The starting design is an 80-residue minibinder against a type II toxin-antitoxin system PemK/MazF family toxin from a Planctomycetota bacterium.

Target: MYRRGDVVLVNYPFVTEAGVQQKLRPALVISDPNAPRRFPDDVMLAAITSQHVDHIMPNEVMVRAAAPDFPSTGLKVTSLVRLDFLMTVPSFLIRKAIGRLSPRQMTGVDECSKRSMGLK

Starting binder: EVRVYPFPRDQVLFVFKFSGSSVEARIREAEEAGAEIARRIRNPKVRRLFREFVEETIREIRAGRRKPEALVVAIPREDQ

Backbone model:
């Protein structure tokens, strides 16, 4: 069971005219495991990237490597959580949890999510 | 049943979790789910590549190189 705030690695194959590829990707769990849903094992994720950290957008939250709460995240470098890049997957696509965001970091995610979704 | 998820960057994710009690039952599930997904792929080139992906997946399962857990694939939405 994955909880809101877990940092996870996800893998899935992608097939296009260019061929088949797979990538292992970090993501933040943003769903509540106790919320009702059509498929009970579904998990909602926000993408995490280490690219463009010097050009942060309003819909993104920086997880700074220099911060004292960084080691608990399991991330290796300063990264962005993208609250405009959301996906739902069944939990078996999650390979493992590598850490968690701290309560302080999650407050930032909550604030950003409210703005991105138009919530008060 | 085959689950269908909207996915970012104009993709669709197809998921079928195997439930059969034997490897052979799960291979049959992979063949059936693969055929169902293939019918939803309108681009013939992507459909062919997907069928090849399913065939290779089954070969890996038969060879013991791959655990028979699920058939999972993302494709561009424009090819659905």
């Amino acid at each position: 069971m994955y909880r809101r705030g877990d940092v996870v690695l996800v893998n899935y194959p992608f097939v296009t005219e260019a061929g088949v590829q797979q990538k292992l990707r970090p993501a933040l769990v943003i769903s509540d495991p106790n919320a009702p849903r059509r498929f009970p094992d579904d998990v909602m994720l926000a993408a995490i990237t280490s690219q463009h950290v010097d050009h942060i957008m309003p819909n993104e939250v920086m997880v700074r490597a220099a911060a004292p709460d960084f080691p608990s995240t399991g991330l290796k470098v300063t990264s962005l959580v993208r609250l405009d890049f959301l996906m739902t997957v069944p939990s078996f696509l999650i390979r493992k949890a590598i850490g968690r965001l701290s309560p302080r970091q999650m407050t930032g995610v909550d604030e950003c999510s409210k703005r991105s979704m138009g919530l008060k | 049943e085959v689950r269908v998820y909207p996915f970012p960057r104009d993709q669709v994710l197809f998921v079928f979790k195997f439930s059969g009690s034997s490897v052979e039952a799960r291979i049959r599930e992979a063949e059936e789910a693969g055929a169902e997904i293939a019918r939803r792929i309108r681009n013939p080139k992507v459909r062919r590549l997907f069928r090849e992906f399913v065939e290779e997946t089954i070969r890996e399962i038969r060879a013991g190189r791959r655990k028979p857990e699920a058939l999972v694939v993302a494709i561009p939405r424009e090819d659905q």

The binder's third strand pairs with a target strand, with Ala74 making backbone hydrogen bonds to target Pro13 and Val15. Its first strand lies against target Phe85, Met87 and Pro90, and its second helix covers the target loop around Glu17. All structures here, and all verdicts on binding, are computed rather than measured. Substitutions are always in the binder, and each variant is compared with the incumbent, the best design so far.

## Variant 1

Here's the takeaway for Phe7Met/Leu13Ile/Val15Ile/Val73Ile: predicted binding deteriorates. No reliable pose emerges. The original residues touch target Tyr12, Val15, Met87 and Phe92, among others. All the replacements are hydrophobic, so shape may be the problem, but no single substitution can be blamed.

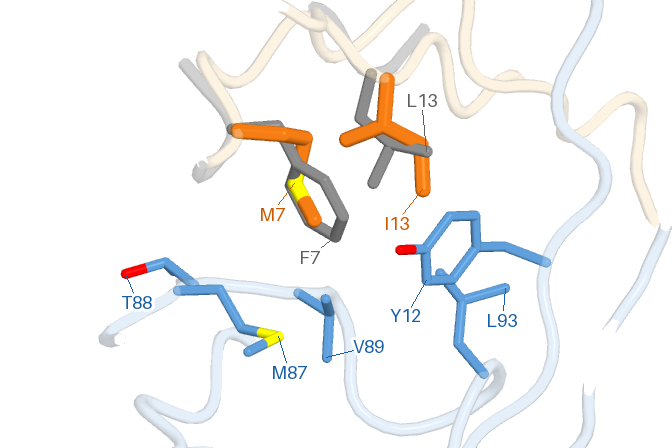
Phe7Met and Leu13Ile overlaid on the earlier pose near target Tyr12 and Met87, with old side chains gray, new ones orange and target residues blue. These views use one predicted model apiece and draw its polar contacts as dashes; the description keeps to bonds found in a majority of the models.

## Variant 2

Following Phe7Ala/Val72Met, the modeled complex is about equally stable. Ala7 only grazes target Tyr12 and gives up target Met87 and Val89. Met72 keeps target Pro13 and Leu93 but loses Phe92. The ring at position 7 seems dispensable, unless Met72 compensates. The incumbent stays.

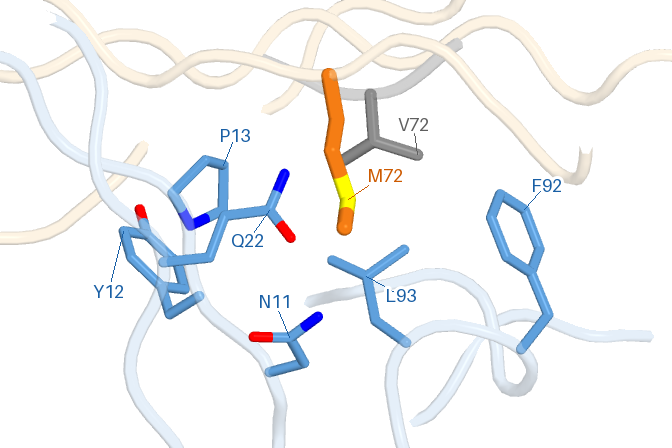
Val72Met beside target Pro13, Phe92 and Leu93.

## Variant 3

Gln11Glu has this predicted consequence for complex formation: a gain. Glu11 still rests on target Phe14, and adds a hydrogen bond to target Tyr12 and salt bridges to target Lys23 and Arg25. A carboxylate complements this basic patch, which probably explains the gain. This variant becomes the incumbent.

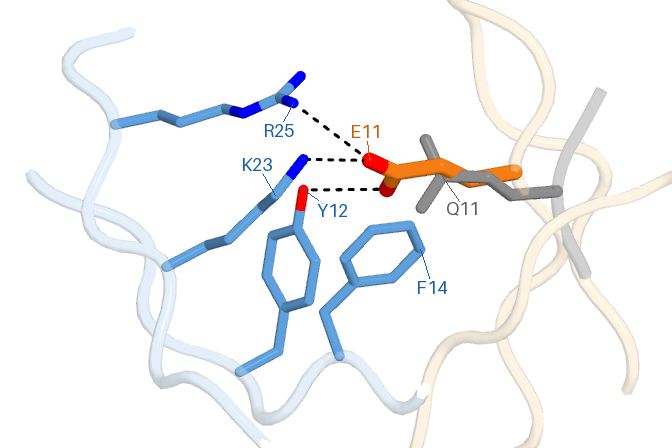
Gln11Glu among target Tyr12, Phe14, Lys23 and Arg25.

## Variant 4

Modeling suggests that, upon Arg3Val/Glu11Tyr/Leu49Ile/Phe53Trp, the binder loses affinity. Tyr11 keeps target Phe14 but forfeits the hydrogen bond and both salt bridges, and Val3 lets go of target Phe39, Asp41 and Asp42. Ile49 touches more of the target loop, while Trp53 keeps target Pro13 and Val20. The pose shifts, and the lost polar contacts may outweigh the added packing.

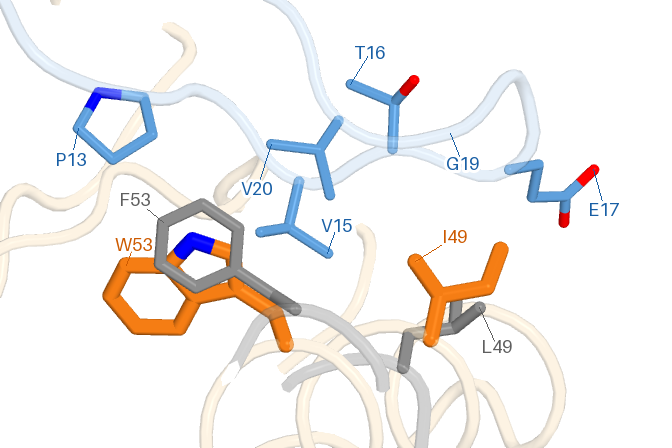
Leu49Ile and Phe53Trp by target Pro13, Glu17 and Val20.

## Variant 5

The takeaway for Val15Ala/Val46Asp: predicted binding deteriorates sharply. The binder cannot be placed with confidence. Its Val15 had touched target Pro90 and Phe92, and its Val46 target Val15, Thr16 and Glu17. Alanine offers less surface, and aspartate would put negative charge beside target Glu17; either could be responsible.

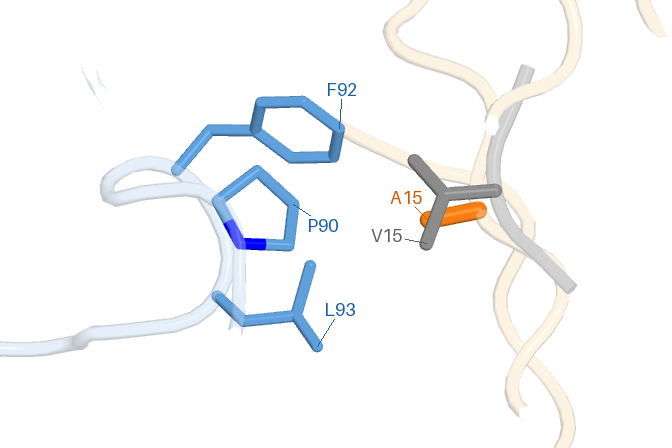
Val15Ala near target Pro90, Phe92 and Leu93.

## Variant 6

Following Leu13Tyr/Phe53Asn, the predicted complex is far less stable. Its arrangement is uncertain. Leu13 had only brushed target Tyr12 and Leu93, and tyrosine may not fit there. The small, polar Asn53 is unlikely to replace a ring covering target Pro13 and Val20.

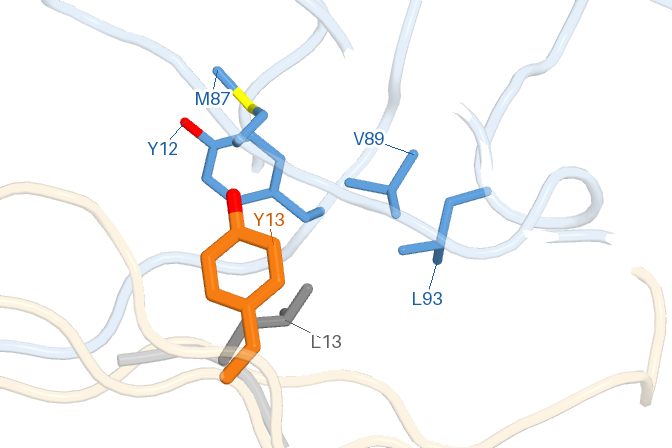
Leu13Tyr near target Tyr12 and Leu93.

## Variant 7

For Phe7Leu/Arg9Asp/Glu11Gln/Phe53Trp, the computed consequence is a gain in binding. Asp9 still touches target Phe85 and removes a positive charge near target Arg25 and Arg82, a plausible benefit. Leu7 retains only target Tyr12, and Trp53 keeps target Pro13 and Val20. Gln11 surrenders the salt bridges but holds the hydrogen bond to target Tyr12. Credit cannot be divided, and all four substitutions carry forward.

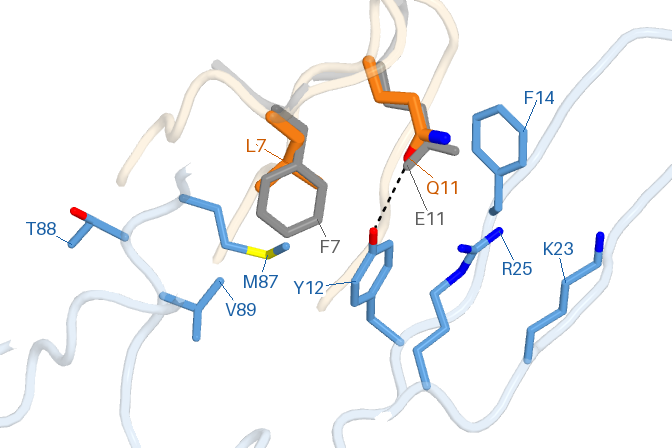
Phe7Leu and Glu11Gln near target Tyr12, Phe14, Arg25 and Met87.

## Variant 8

Upon Arg3Lys/Lys17Arg/Ala70Glu/Pro76Val, modeling suggests a large loss of affinity. No dependable pose is found. Positions 3 and 17, which had paired with target Asp41, stay positive. Likelier culprits are Glu70, a charge where alanine met target Phe92, and Val76, replacing a rigid proline against target Phe14 and Thr16.

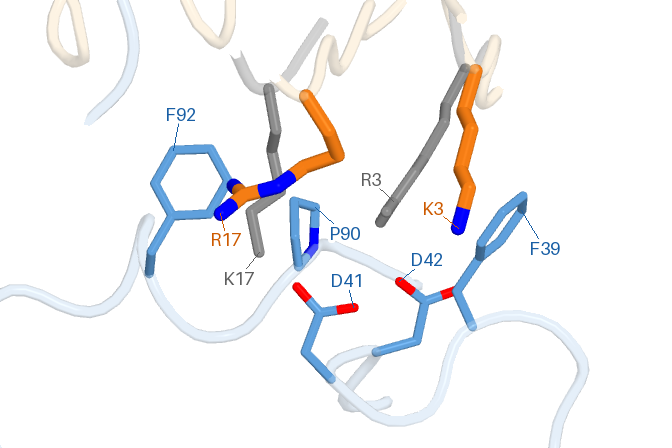
Lys17Arg and Arg3Lys superimposed on the earlier pose near target Phe39, Asp41 and Phe92.

## Variant 9

Here's the takeaway for Val72Ala/Ile75Glu: predicted binding falls steeply. Ala72 keeps target Phe92 but no longer reaches Leu93. Position 75 has little contact with either side chain, yet binder Gln11 and Pro76 both lose target Phe14. Thinner packing or a disturbed third strand could explain this.

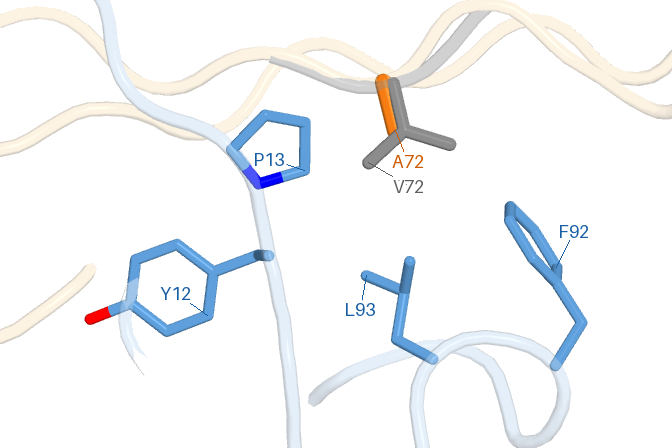
Val72Ala beside target Phe92 and Leu93.

## Variant 10

Following Arg3Trp/Gln11Trp/Leu13Trp/Phe50Trp, the modeled complex is much less stable. It has no trustworthy geometry. Binder Gln11 and Leu13 had both met target Tyr12, Arg3 had paired with target Asp41, and Phe50 had skimmed target Val15. Four bulky indoles may crowd the interface or strain the fold.

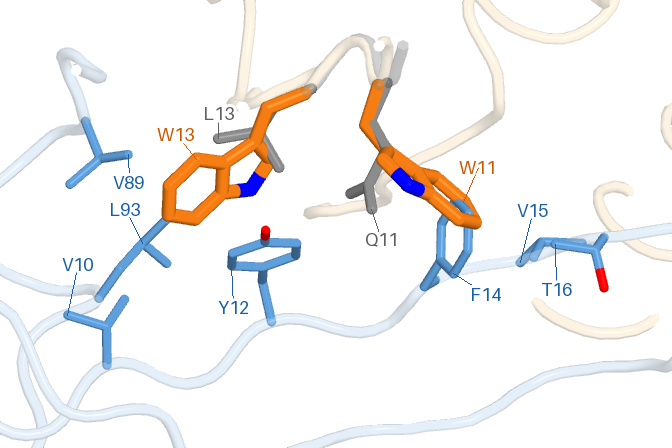
Leu13Trp and Gln11Trp overlaid on the earlier pose near target Tyr12 and Phe14.

## Variant 11

The predicted consequence of Tyr5Lys/Ile75Glu is a large loss of binding. The pose is unresolved. Tyr5 had hydrogen-bonded to target Asp42 and lain across target Thr88, Val89 and Pro90, a surface lysine would probably cover poorly. Glu75 also appeared in variant 9, so both substitutions are suspect.

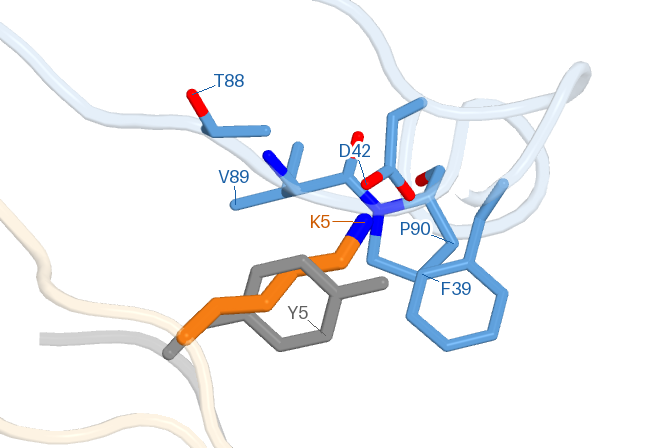
Tyr5Lys placed on the earlier pose near target Asp42, Thr88 and Pro90.

## Variant 12

Modeling suggests that Leu7Arg costs the binder much of its affinity. Arg7 hydrogen-bonds to target Tyr12 and touches target Met87, but binder Tyr5 loses target Val89 and binder Pro8 loses target Met87. Since phenylalanine, alanine and leucine have all been tolerated here, this largely nonpolar site probably resists a long, charged side chain.

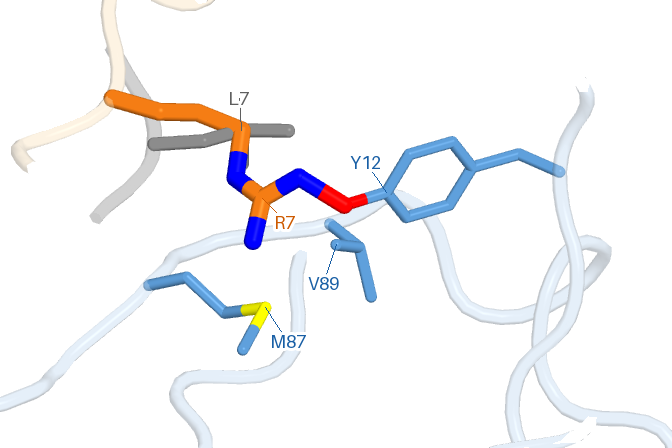
Leu7Arg among target Tyr12, Met87 and Val89.

## Variant 13

The takeaway for Arg3Met/Tyr5Val/Leu49Asn/Ala74Val: predicted binding deteriorates greatly. Met3 makes no lasting contact, and Val5 loses all of tyrosine's partners, merely grazing target Met87. Asn49 trades packing for hydrogen bonds to the backbone of target Thr16 and Glu17, while Val74 preserves the strand pairing. Losing Tyr5 is a plausible cause, though not an isolated one.

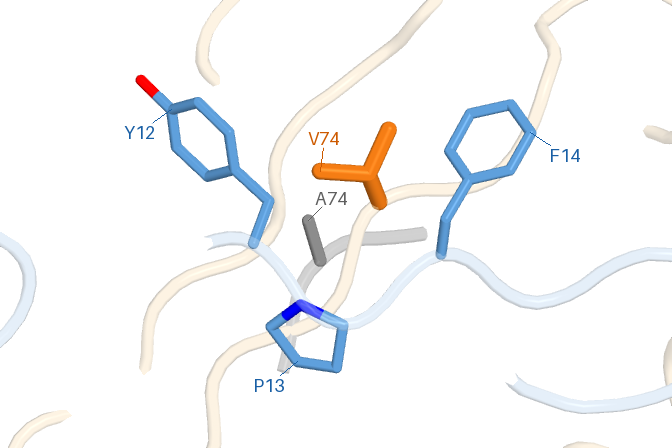
Ala74Val against target Tyr12, Pro13 and Phe14.

## Variant 14

Following Arg3Leu/Leu49Phe, the complex is predicted to be more stable. Leu3 abandons target Phe39 and Asp41, while Phe49 extends from target Glu17 to Gly19, whose lack of a side chain may suit a flat ring. Binder Tyr5 moves its hydrogen bond from target Asp42 to the backbone of target Thr88, and binder Pro8 gains target Ala47. Both substitutions enter the incumbent.

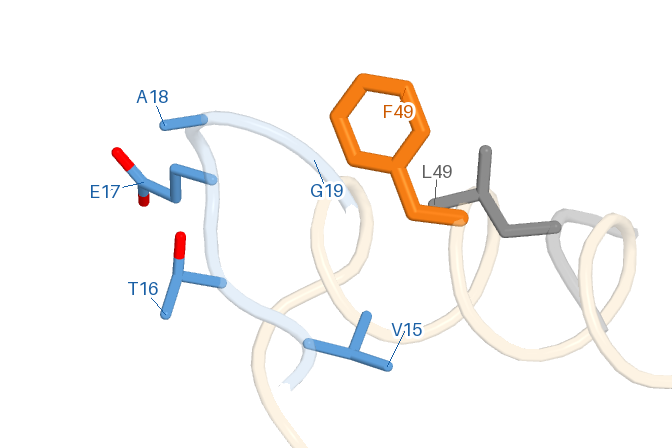
Leu49Phe by target Glu17, Ala18 and Gly19.

## Variant 15

For Asp9Thr/Gln11Met/Glu69Leu/Val73Trp, the computed consequence is a large loss of binding. In the incumbent, Asp9 now forms a salt bridge with target Arg25 and a hydrogen bond with target Thr49; Thr9 keeps neither. Met11 loses the bond to target Tyr12, Leu69 leaves target Phe92, and Trp73 only skims target Pro13 and Val15. The missing polar anchors probably contribute.

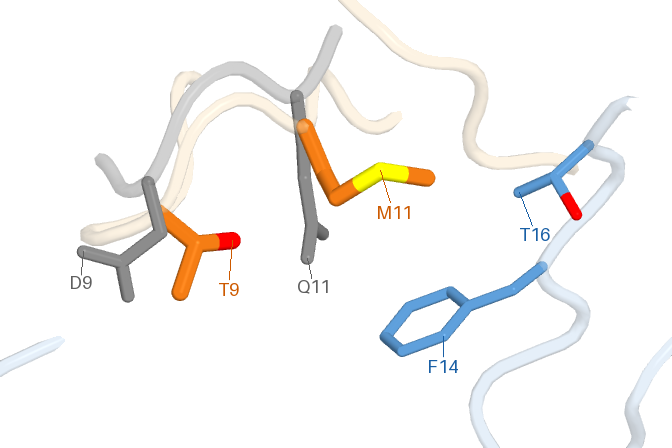
Gln11Met and Asp9Thr with target Phe14 and Thr16, the old binder overlaid on the new pose.

## Variant 16

Upon Gln11Arg, modeling suggests that affinity drops sharply. Arg11 keeps target Phe14 but hydrogen-bonds to the backbone of target Val15 instead of to Tyr12. Binder Pro8 and Asp9 both lose target Thr49. Repulsion from target Lys23 and Arg25 is a reasonable inference, consistent with the earlier gain from glutamate.

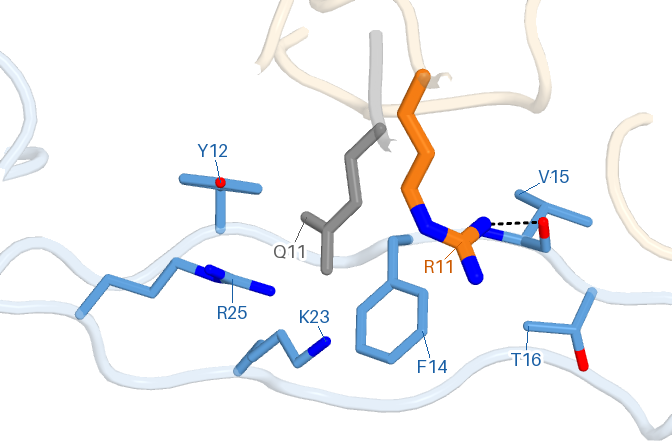
Gln11Arg near target Phe14, Val15, Lys23 and Arg25.

## Variant 17

Here's the takeaway for Leu7Arg/Lys45Leu/Ala74Ser/Arg77Lys: predicted binding is far weaker. No convincing pose forms. Arg7, at target Tyr12 and Met87, was already costly alone and may suffice. Ser74 adds polarity against target Tyr12 and Phe14, Leu45 removes a positive charge beside target Glu17, and position 77 had scarcely reached target Phe85.

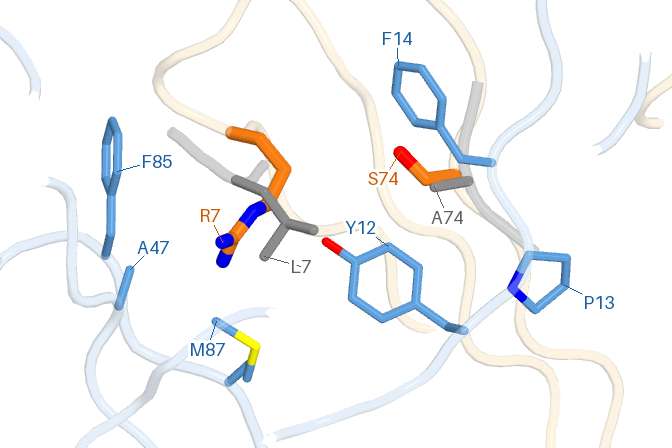
Ala74Ser and Leu7Arg near target Tyr12, Phe14 and Met87.

## What the target wants

The best design is variant 14, which carries Arg3Leu/Phe7Leu/Arg9Asp/Leu49Phe/Phe53Trp. It has a confidently modeled interface and is predicted to bind far better than the start.

Final binder: EVLVYPLPDDQVLFVFKFSGSSVEARIREAEEAGAEIARRIRNPKVRRFFREWVEETIREIRAGRRKPEALVVAIPREDQ

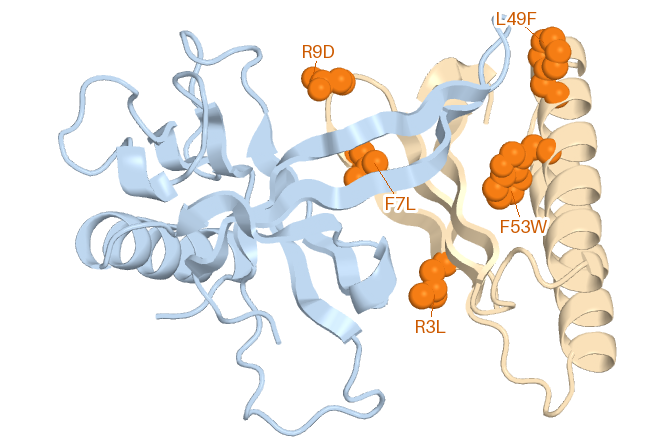
The final complex, with the target pale blue, the binder pale orange and side chains that differ from the start as orange spheres.

The predictions favor backbone pairing between binder Ala74 and target Pro13 and Val15, surrounded by nonpolar packing. On the binder strands, that means Tyr5 on target Met87 and Thr88, a nonpolar residue at position 7 beside target Tyr12, Pro8 on target Phe85, Val72 on target Leu93 and Pro76 on target Phe14. On the helix, they favor Val46 and an aromatic at position 49 over the target's Glu17 loop, with another aromatic at 53 over target Pro13 and Val20. Near target Arg25, they favor aspartate at binder position 9 and glutamine or glutamate at 11, while the salt bridge from position 3 appears dispensable.

The clearest things to avoid are arginines at binder positions 7 and 11, each predicted to be very costly alone. Evidence from combined substitutions also argues against replacing Tyr5, placing acids at 46, 70 or 75, putting asparagine at 49 or 53, and crowding position 13 with a large ring.